The binder covered a mostly helical patch on the bacterial ferric uptake regulation protein. A phenylalanine and a tyrosine lay exposed near the start of one target helix, with a loop beside them and charged side chains around the rim. All structures and binding outcomes described here were computed, not measured.

Target sequence: MSRDRKAQKRSEEGRKVLFEHIKGKGLRWTQQRDAILKAFLHADAHLSAEELYGLVRKNCPEMGFATVYRCMNLFVEAGIAKERRFDEERVRYEPAVMAEHHDHLICTKCGRILEFEDERIEKLQESIAKAKGFCVTHHRMELYGLCPKCNNC

Starting design, a 71-residue minibinder: SLEEIIREIRREIKRVVKPILALEDIYMEVKRSDDPDKEEMLRILDEEISELDKIAAKLDKLLRIAQRLAQ

Folding the sequences together gives this model.
Amino acid sequence: MSRDRKAQKRSEEGRKVLFEHIKGKGLRWTQQRDAILKAFLHADAHLSAEELYGLVRKNCPEMGFATVYRCMNLFVEAGIAKERRFDEERVRYEPAVMAEHHDHLICTKCGRILEFEDERIEKLQESIAKAKGFCVTHHRMELYGLCPKCNNC
Amino acid sequence: SLEEIIREIRREIKRVVKPILALEDIYMEVKRSDDPDKEEMLRILDEEISELDKIAAKLDKLLRIAQRLAQ
């Protein structure tokens, strides 16, 4: 599946989830929320609110930072985004709708997150779980350390 | 520096938005309740949310000015 087709499918799924959440809260669908959602789901990275704001302003120059920040909190509430907090000031958001296969390398010094997926790791995890009699439903792996900028290497 | 001012304004926006989100949650709780003062409580909450929204909008204007100067 091409990157554009994945982004389109993710946007369609995210819109459905957000619509149901908005309906349940008695809130209304707005063009601003739609624009922010599209920008968020088309992005291929963990984003801060500031980074998403920069992306949204490319097509919506009048968009306020407060609006973007409110929407990110709404997306987390709705389960569209997952909040990852390294400390009180460094918060990043990632799409939750199609993020099932993302493993993470996390820098403990600067908070940088690198996504990875490796079939060899998947096979080892399956083998271990099978040997112990588990029927695995899902997994999540996080490796903590120092990124290239923060280590002595 | 101008970049430091931009970061401070963004931080202040986050500080204003957090109470707005909390008040919206409280509003929904009061709306679902059977409290005899429900209508007065909702009126007060609407007013406070509106005032915080105005502050957030003013901070967004200041942010735009600072960003333009930093270009």

The binder's first helix laid Arg10, Ile13, Lys14 and Val17 across the target's Phe65, Ala66 and Tyr69. From the second helix, Asp60 hydrogen-bonded to the backbone of Phe65 and Ala66, and Arg64 reached the neighbouring target loop. Each step edited the best design so far, the incumbent, and was compared with it.

## Step 1: Positions 19 and 21

Pro19Glu/Leu21Met improved predicted binding. In the first helix, Leu21 had rested against the target's Asn73, while the longer, more flexible methionine also reached Arg70 and Leu74. The binder's Lys18 gained contact with target Tyr69, and its Gln67 lost a hydrogen bond to target Tyr53.

Position 19 made no lasting contact in either form, but removing a proline may have steadied the helix. Either edit could explain the gain, and both were carried forward.

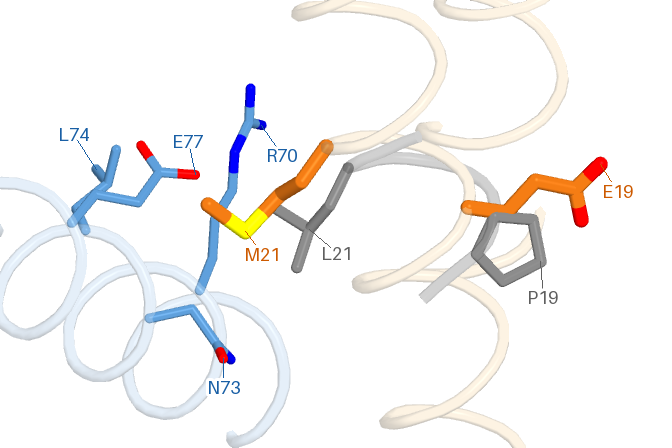
Leu21Met and Pro19Glu, with old side chains in gray, new ones in orange, and target Arg70, Asn73, Leu74 and Glu77 in blue. Only one of the repeated predictions is pictured each time, with dashes for its possible hydrogen bonds; the text counts only contacts that most of the models share.

## Step 2: Positions 24 and 25

Glu24Tyr/Asp25Tyr ranked far worse. These first-helix acids had formed salt bridges with the target's Arg70 and Lys25, respectively. With tyrosines in their place, the binder sat differently: Tyr24 lay against target Ala49, Glu50, Phe65 and Tyr69, and Tyr25 grazed Glu89. The charge pairs may have helped hold the helix in register.

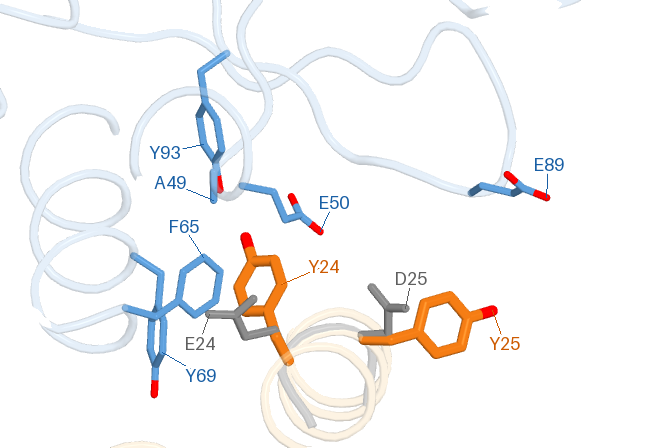
Glu24Tyr/Asp25Tyr near target Glu50, Phe65, Tyr69 and Glu89, with the old binder overlaid on the new pose.

## Step 3: Positions 24 and 63

Glu24Ala/Leu63Phe was predicted to weaken binding greatly. Alanine gave up the salt bridge to target Arg70. On the second helix, Phe63 kept leucine's contact with target Phe65 and added Tyr53. The loss of Glu24, shared with step 2, is a plausible cause, although the bulkier ring may also have fitted poorly.

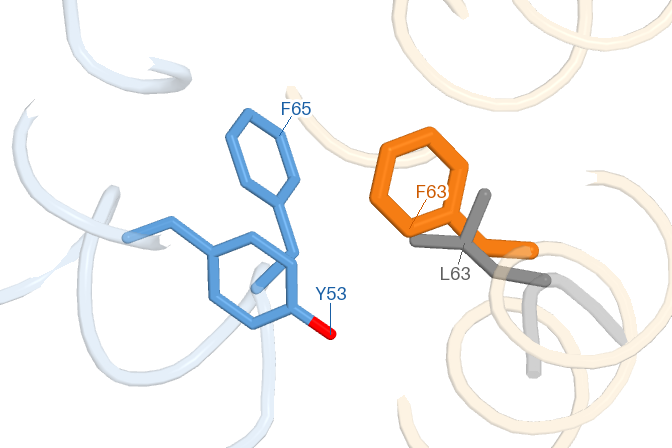
Leu63Phe beside the target's Tyr53 and Phe65.

## Step 4: Positions 10 and 48

Arg10Phe/Glu48Ala ranked higher and became the incumbent. Arg10 had lain against the target's Glu50 and Phe65. Phenylalanine kept both contacts and added Tyr53, placing a flat, nonpolar ring beside two aromatic residues, which probably suited them better than a charged group did.

The binder's Leu63 lost touch with Phe65, and its Lys18 and Asp25 no longer sat near the like charges of target Arg85 and Glu77. Position 48, in the second helix, had no stable target contact before or after. Phe10 is thus the likelier source of the gain, but it was not tested alone.

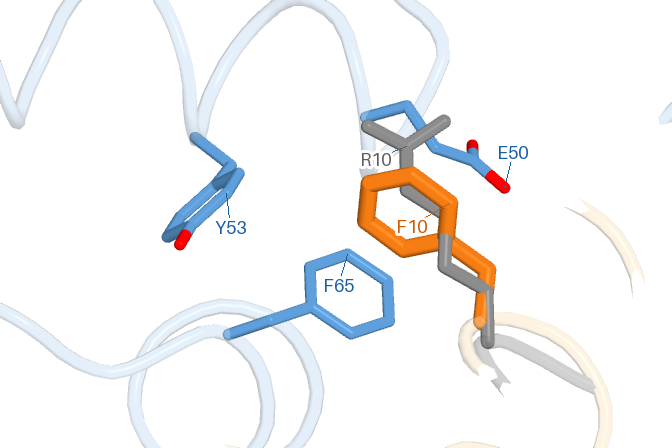
Arg10Phe with target Glu50, Tyr53 and Phe65.

## Step 5: Positions 28 and 34

Met28Leu/Asp34Asn left predicted binding unchanged. Late in the first helix, Met28 had only brushed the target's Lys25, and leucine settled against it more fully, to no evident benefit. Position 34, in the binder's loop, engaged the target with neither side chain. The incumbent stayed.

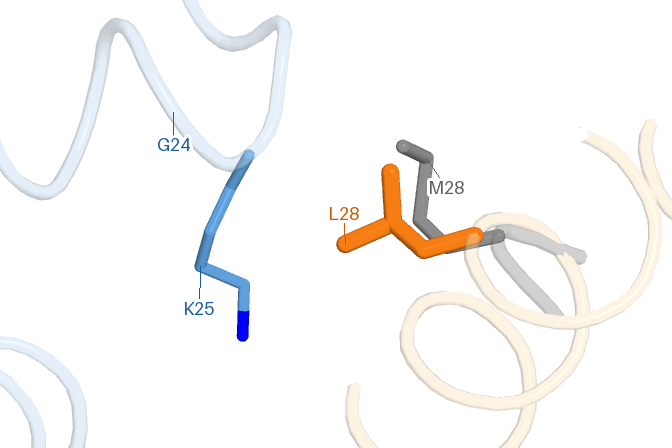
Met28Leu next to target Gly24 and Lys25.

## Step 6: Positions 18 and 68

Lys18Arg/Arg68Lys was predicted to be neutral. In the first helix, Lys18 had leaned on target Tyr69 and hydrogen-bonded to Asn73. Arginine made a hydrogen bond to Tyr69 instead, apparently a fair exchange, even as the binder's Met21 slipped off target Leu74. Position 68 remained outside the interface, and neither edit was kept.

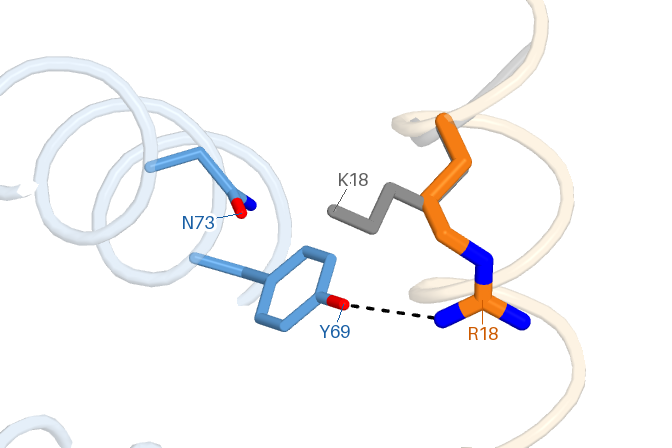
Lys18Arg with the target's Tyr69 and Asn73.

## Step 7: Positions 36 and 64

Pro36Gly/Arg64Asp ranked about level with the incumbent and was not adopted. Arg64 had hydrogen-bonded to the backbone of target Pro61, Glu62 and Met63 and formed a salt bridge with Glu62. Aspartate lost all of this but paired with target Arg57. This edge offered a partner for either charge, which may explain why the reversal was tolerated. Binder loop position 36 had no steady partner either way.

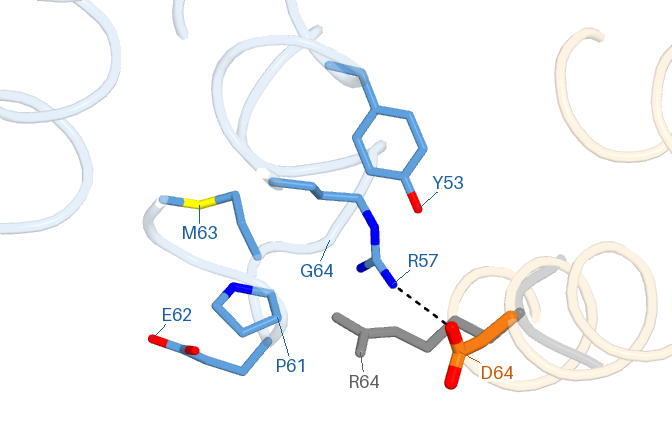
Arg64Asp among target Arg57, Pro61, Glu62 and Met63.

## Step 8: Positions 28 and 64

With Met28Leu/Arg64Asp, predicted binding was again unchanged, and the incumbent remained. Asp64 once more traded the target loop for Arg57, while Leu28, like methionine, only skimmed target Lys25. The binder's Asp25 also came near the like-charged target Glu77, with no apparent net cost.

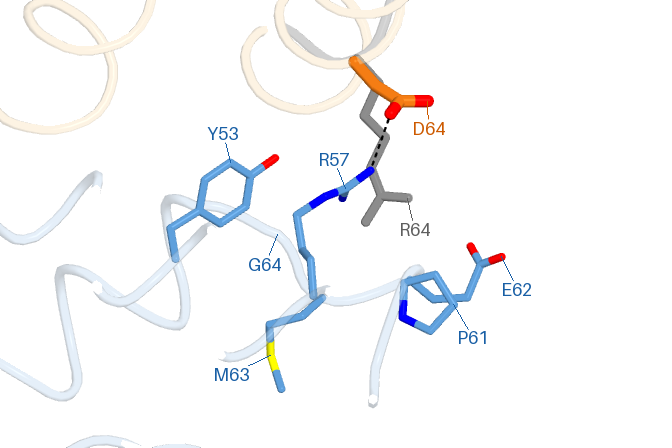
Arg64Asp with target Tyr53, Arg57 and the loop from Pro61 to Gly64.

## Step 9: Positions 11 and 14

Arg11Asn/Lys14Val reduced predicted binding. Both first-helix edits removed a salt bridge, from Arg11 to target Glu89 and from Lys14 to target Glu50. Valine still touched Phe65 and Tyr69, but it could replace only the hydrocarbon part of lysine. Farther along, the binder's Lys18, Met21 and Asp25 lost their links to target Asn73, Leu74 and Lys25, suggesting that the helix was less well seated.

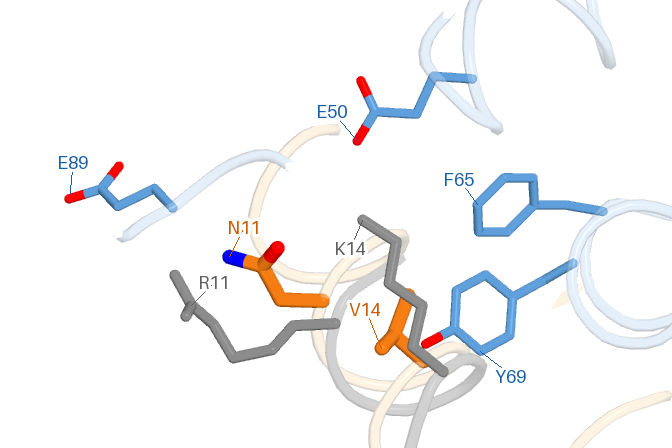
Lys14Val and Arg11Asn with target Glu50, Phe65, Tyr69 and Glu89.

## Step 10: Positions 21 and 60

Met21Leu/Asp60Arg ranked far lower, and the binder could not be placed reliably. Leucine reversed an edit from step 1 that had extended contact to target Arg70 and Leu74. Asp60 had sat against target Gly64 and bonded to the backbone of Phe65 and Ala66. Backbone NH groups at the start of a helix suit a small, negative acceptor, and arginine is long and positive. Since the starting design had docked with Leu21, Asp60Arg is the stronger suspect.

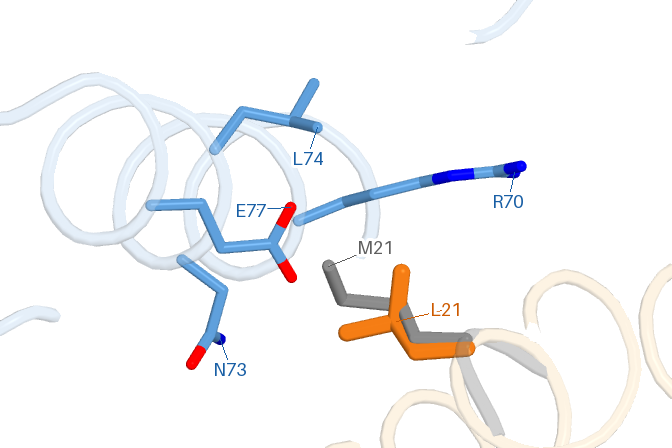
Met21Leu near target Arg70, Asn73 and Leu74, with the variant laid onto the incumbent's pose.

## Step 11: Positions 8 and 18

Glu8Ala/Lys18Arg made no appreciable difference to predicted binding and was set aside. Arg18 again replaced lysine's contacts with a hydrogen bond to target Tyr69. Position 8, in the first helix, had no target contact to lose and gained none.

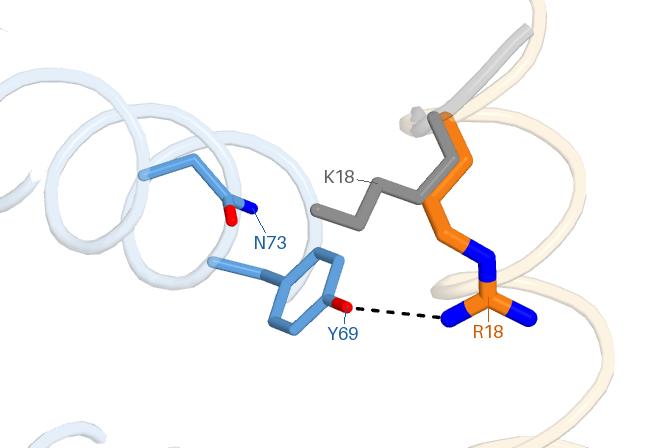
Lys18Arg beside target Tyr69 and Asn73.

## Step 12: Positions 18 and 53

Lys18Arg/Asp53Gln ranked about the same, so the incumbent stood. Arg18 bonded to target Tyr69 as before. The binder's second-helix Asp53 had formed a salt bridge with target Arg70 in the starting design, but hardly reached it in the incumbent. Glutamine dropped that marginal contact, which was probably worth little.

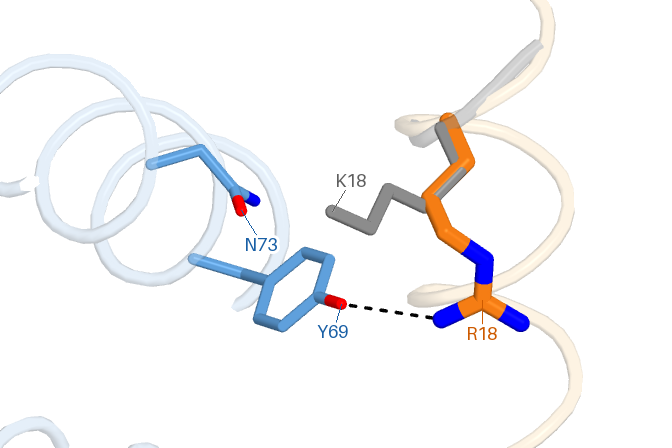
The target's Tyr69 and Asn73 around Lys18Arg.

## Step 13: Positions 14 and 53

Lys14Ile/Asp53Arg was predicted to be deleterious. Like valine, isoleucine stayed against target Phe65 and Tyr69 but could not pair with Glu50, and the binder's Lys18, Met21 and Asp25 lost the same contacts as in step 9. The repeated pattern suggests that the charge of Lys14 mattered. Arg53 found no partner, though a positive charge in the vicinity of target Arg70 may have added to the cost.

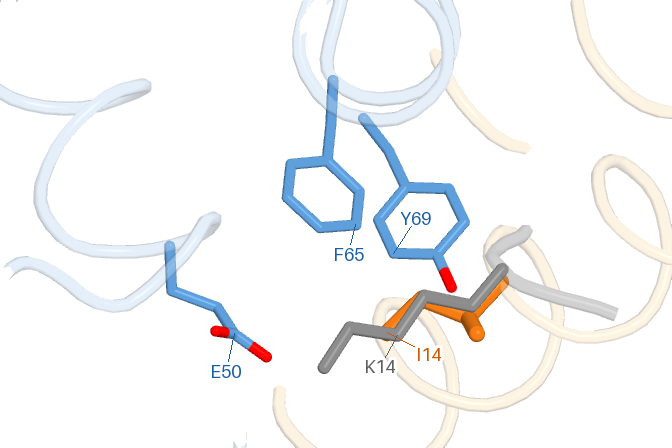
Lys14Ile with target Glu50, Phe65 and Tyr69.

## Step 14: Positions 13 and 14

Ile13Trp/Lys14His sharply reduced predicted binding and left no trustworthy model of the complex. Ile13 had fitted against target Phe65 and Ala66, where tryptophan may be too large. Histidine, shorter than lysine and mostly uncharged, would be a poorer partner for target Glu50. The two effects could not be separated.

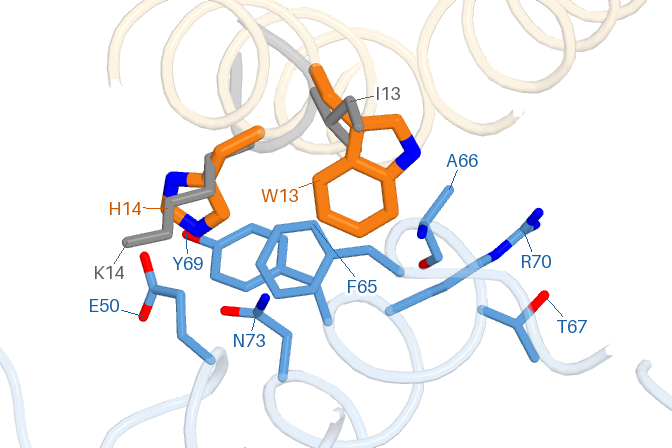
Ile13Trp/Lys14His superimposed on the incumbent's pose, near target Glu50, Phe65, Ala66 and Tyr69.

## Step 15: Positions 10 and 67

Phe10Met/Gln67Pro ranked worse. Methionine kept the ring's contacts with target Glu50, Tyr53 and Phe65, and the binder's Leu63 regained Phe65. Proline, however, removed the hydrogen bond from Gln67 to target Arg57. It may also have distorted the end of the second helix, since nearby Arg64 lost its bond to the backbone of target Met63. A cost from losing the ring remains possible.

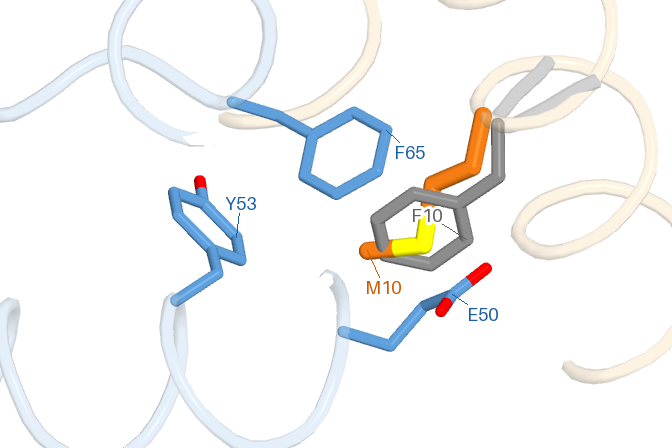
Phe10Met among target Glu50, Tyr53 and Phe65.

## Step 16: Positions 10 and 64

Phe10Tyr/Arg64Asp was predicted to be neutral and was not carried forward. Tyrosine met the same target residues as phenylalanine, Glu50, Tyr53 and Phe65, suggesting room for its hydroxyl. Asp64 again paired with target Arg57 in place of the loop, and the binder's Leu63 picked up Phe65.

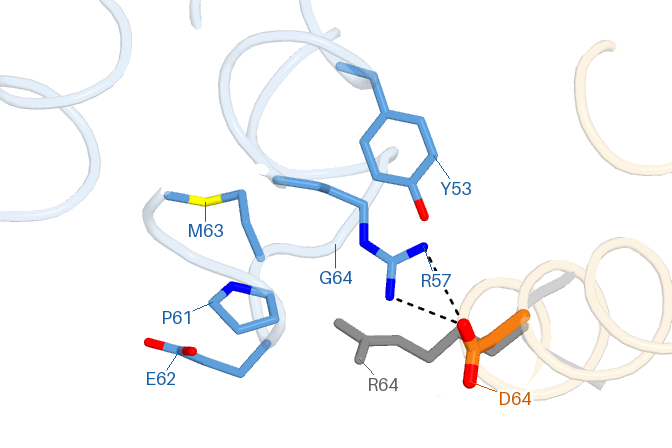
Arg64Asp near the target's Arg57, Pro61, Glu62 and Met63.

## Step 17: Positions 14 and 60

Predicted binding was greatly reduced by Lys14Met/Asp60Leu, and the binder's placement became uncertain. Both edits roughly preserved size while removing charge. Methionine cannot form lysine's salt bridge with target Glu50, and leucine's side chain cannot accept hydrogen bonds from the backbone of Phe65 and Ala66. Shape alone was apparently not enough.

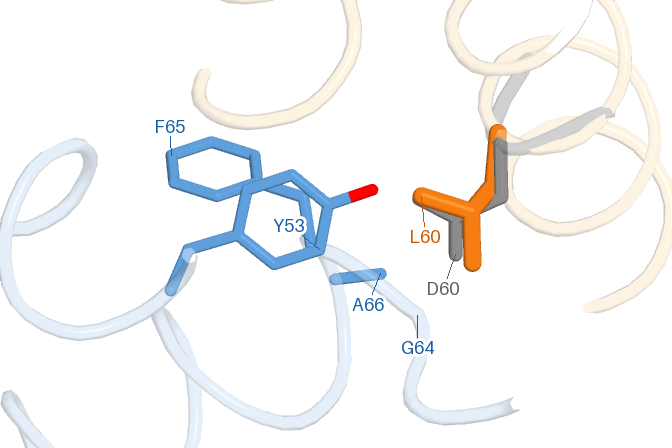
Asp60Leu overlaid on the incumbent's pose, with target Tyr53, Gly64, Phe65 and Ala66.

## Step 18: Positions 60 and 67

Asp60Tyr/Gln67Leu ranked far worse and yielded no dependable pose. Tyrosine is probably too bulky to reproduce aspartate's bonds to the target backbone, and leucine lacks the amide with which Gln67 held target Arg57. Either loss could have contributed.

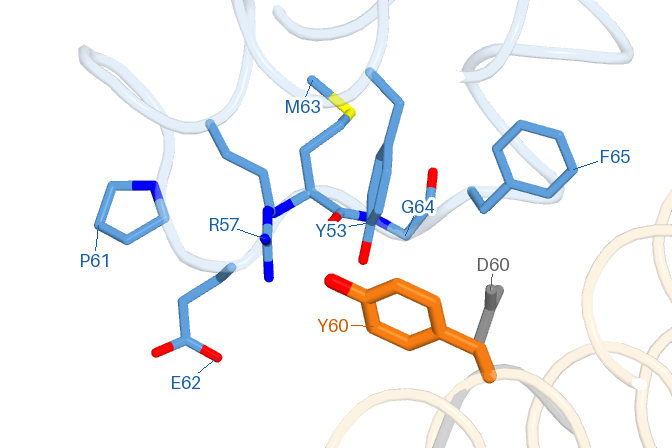
Asp60Tyr laid onto the incumbent's pose, with target Tyr53, Arg57, Gly64 and Phe65.

## What the predictions favored

The best design came from step 4. It carried Arg10Phe/Pro19Glu/Leu21Met/Glu48Ala, ranked far better than the start, and had a confidently predicted interface.

Final sequence: SLEEIIREIFREIKRVVKEIMALEDIYMEVKRSDDPDKEEMLRILDEAISELDKIAAKLDKLLRIAQRLAQ

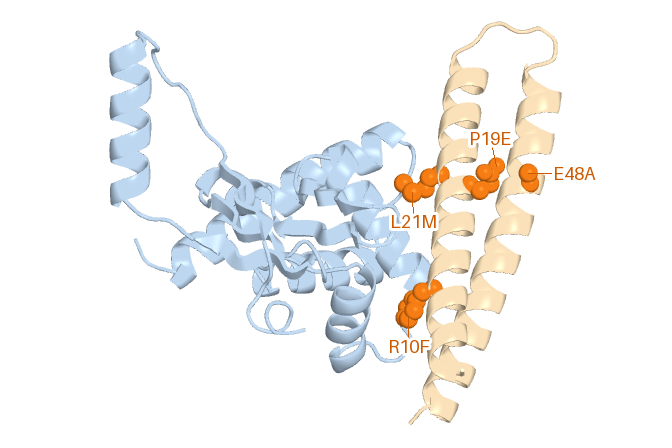
The final complex, with the target pale blue, the binder pale orange, and side chains that differ from the start as orange spheres.

The predictions favored nonpolar packing along the binder's first helix: an aromatic ring at position 10 against target Tyr53 and Phe65, compact Ile13 and Val17 around target Ala66, and methionine at 21 reaching toward target Leu74.

They also favored well-placed polar groups. Binder Lys14 paired with target Glu50, Glu24 with Arg70, and Asp60 with the backbone of Phe65 and Ala66. Every variant that replaced one of these three ranked lower, although each carried a second edit. The binder's Arg11, Asp25 and Gln67, paired with target Glu89, Lys25 and Arg57, look worth keeping on weaker evidence. Binder positions 18, 28 and 64 tolerated the alternatives tried.

For predicted binding to this surface, the edits to avoid are those that trade matched charges for hydrophobic side chains, above all at position 60, and probably those that crowd position 13 or put proline into a contacting helix.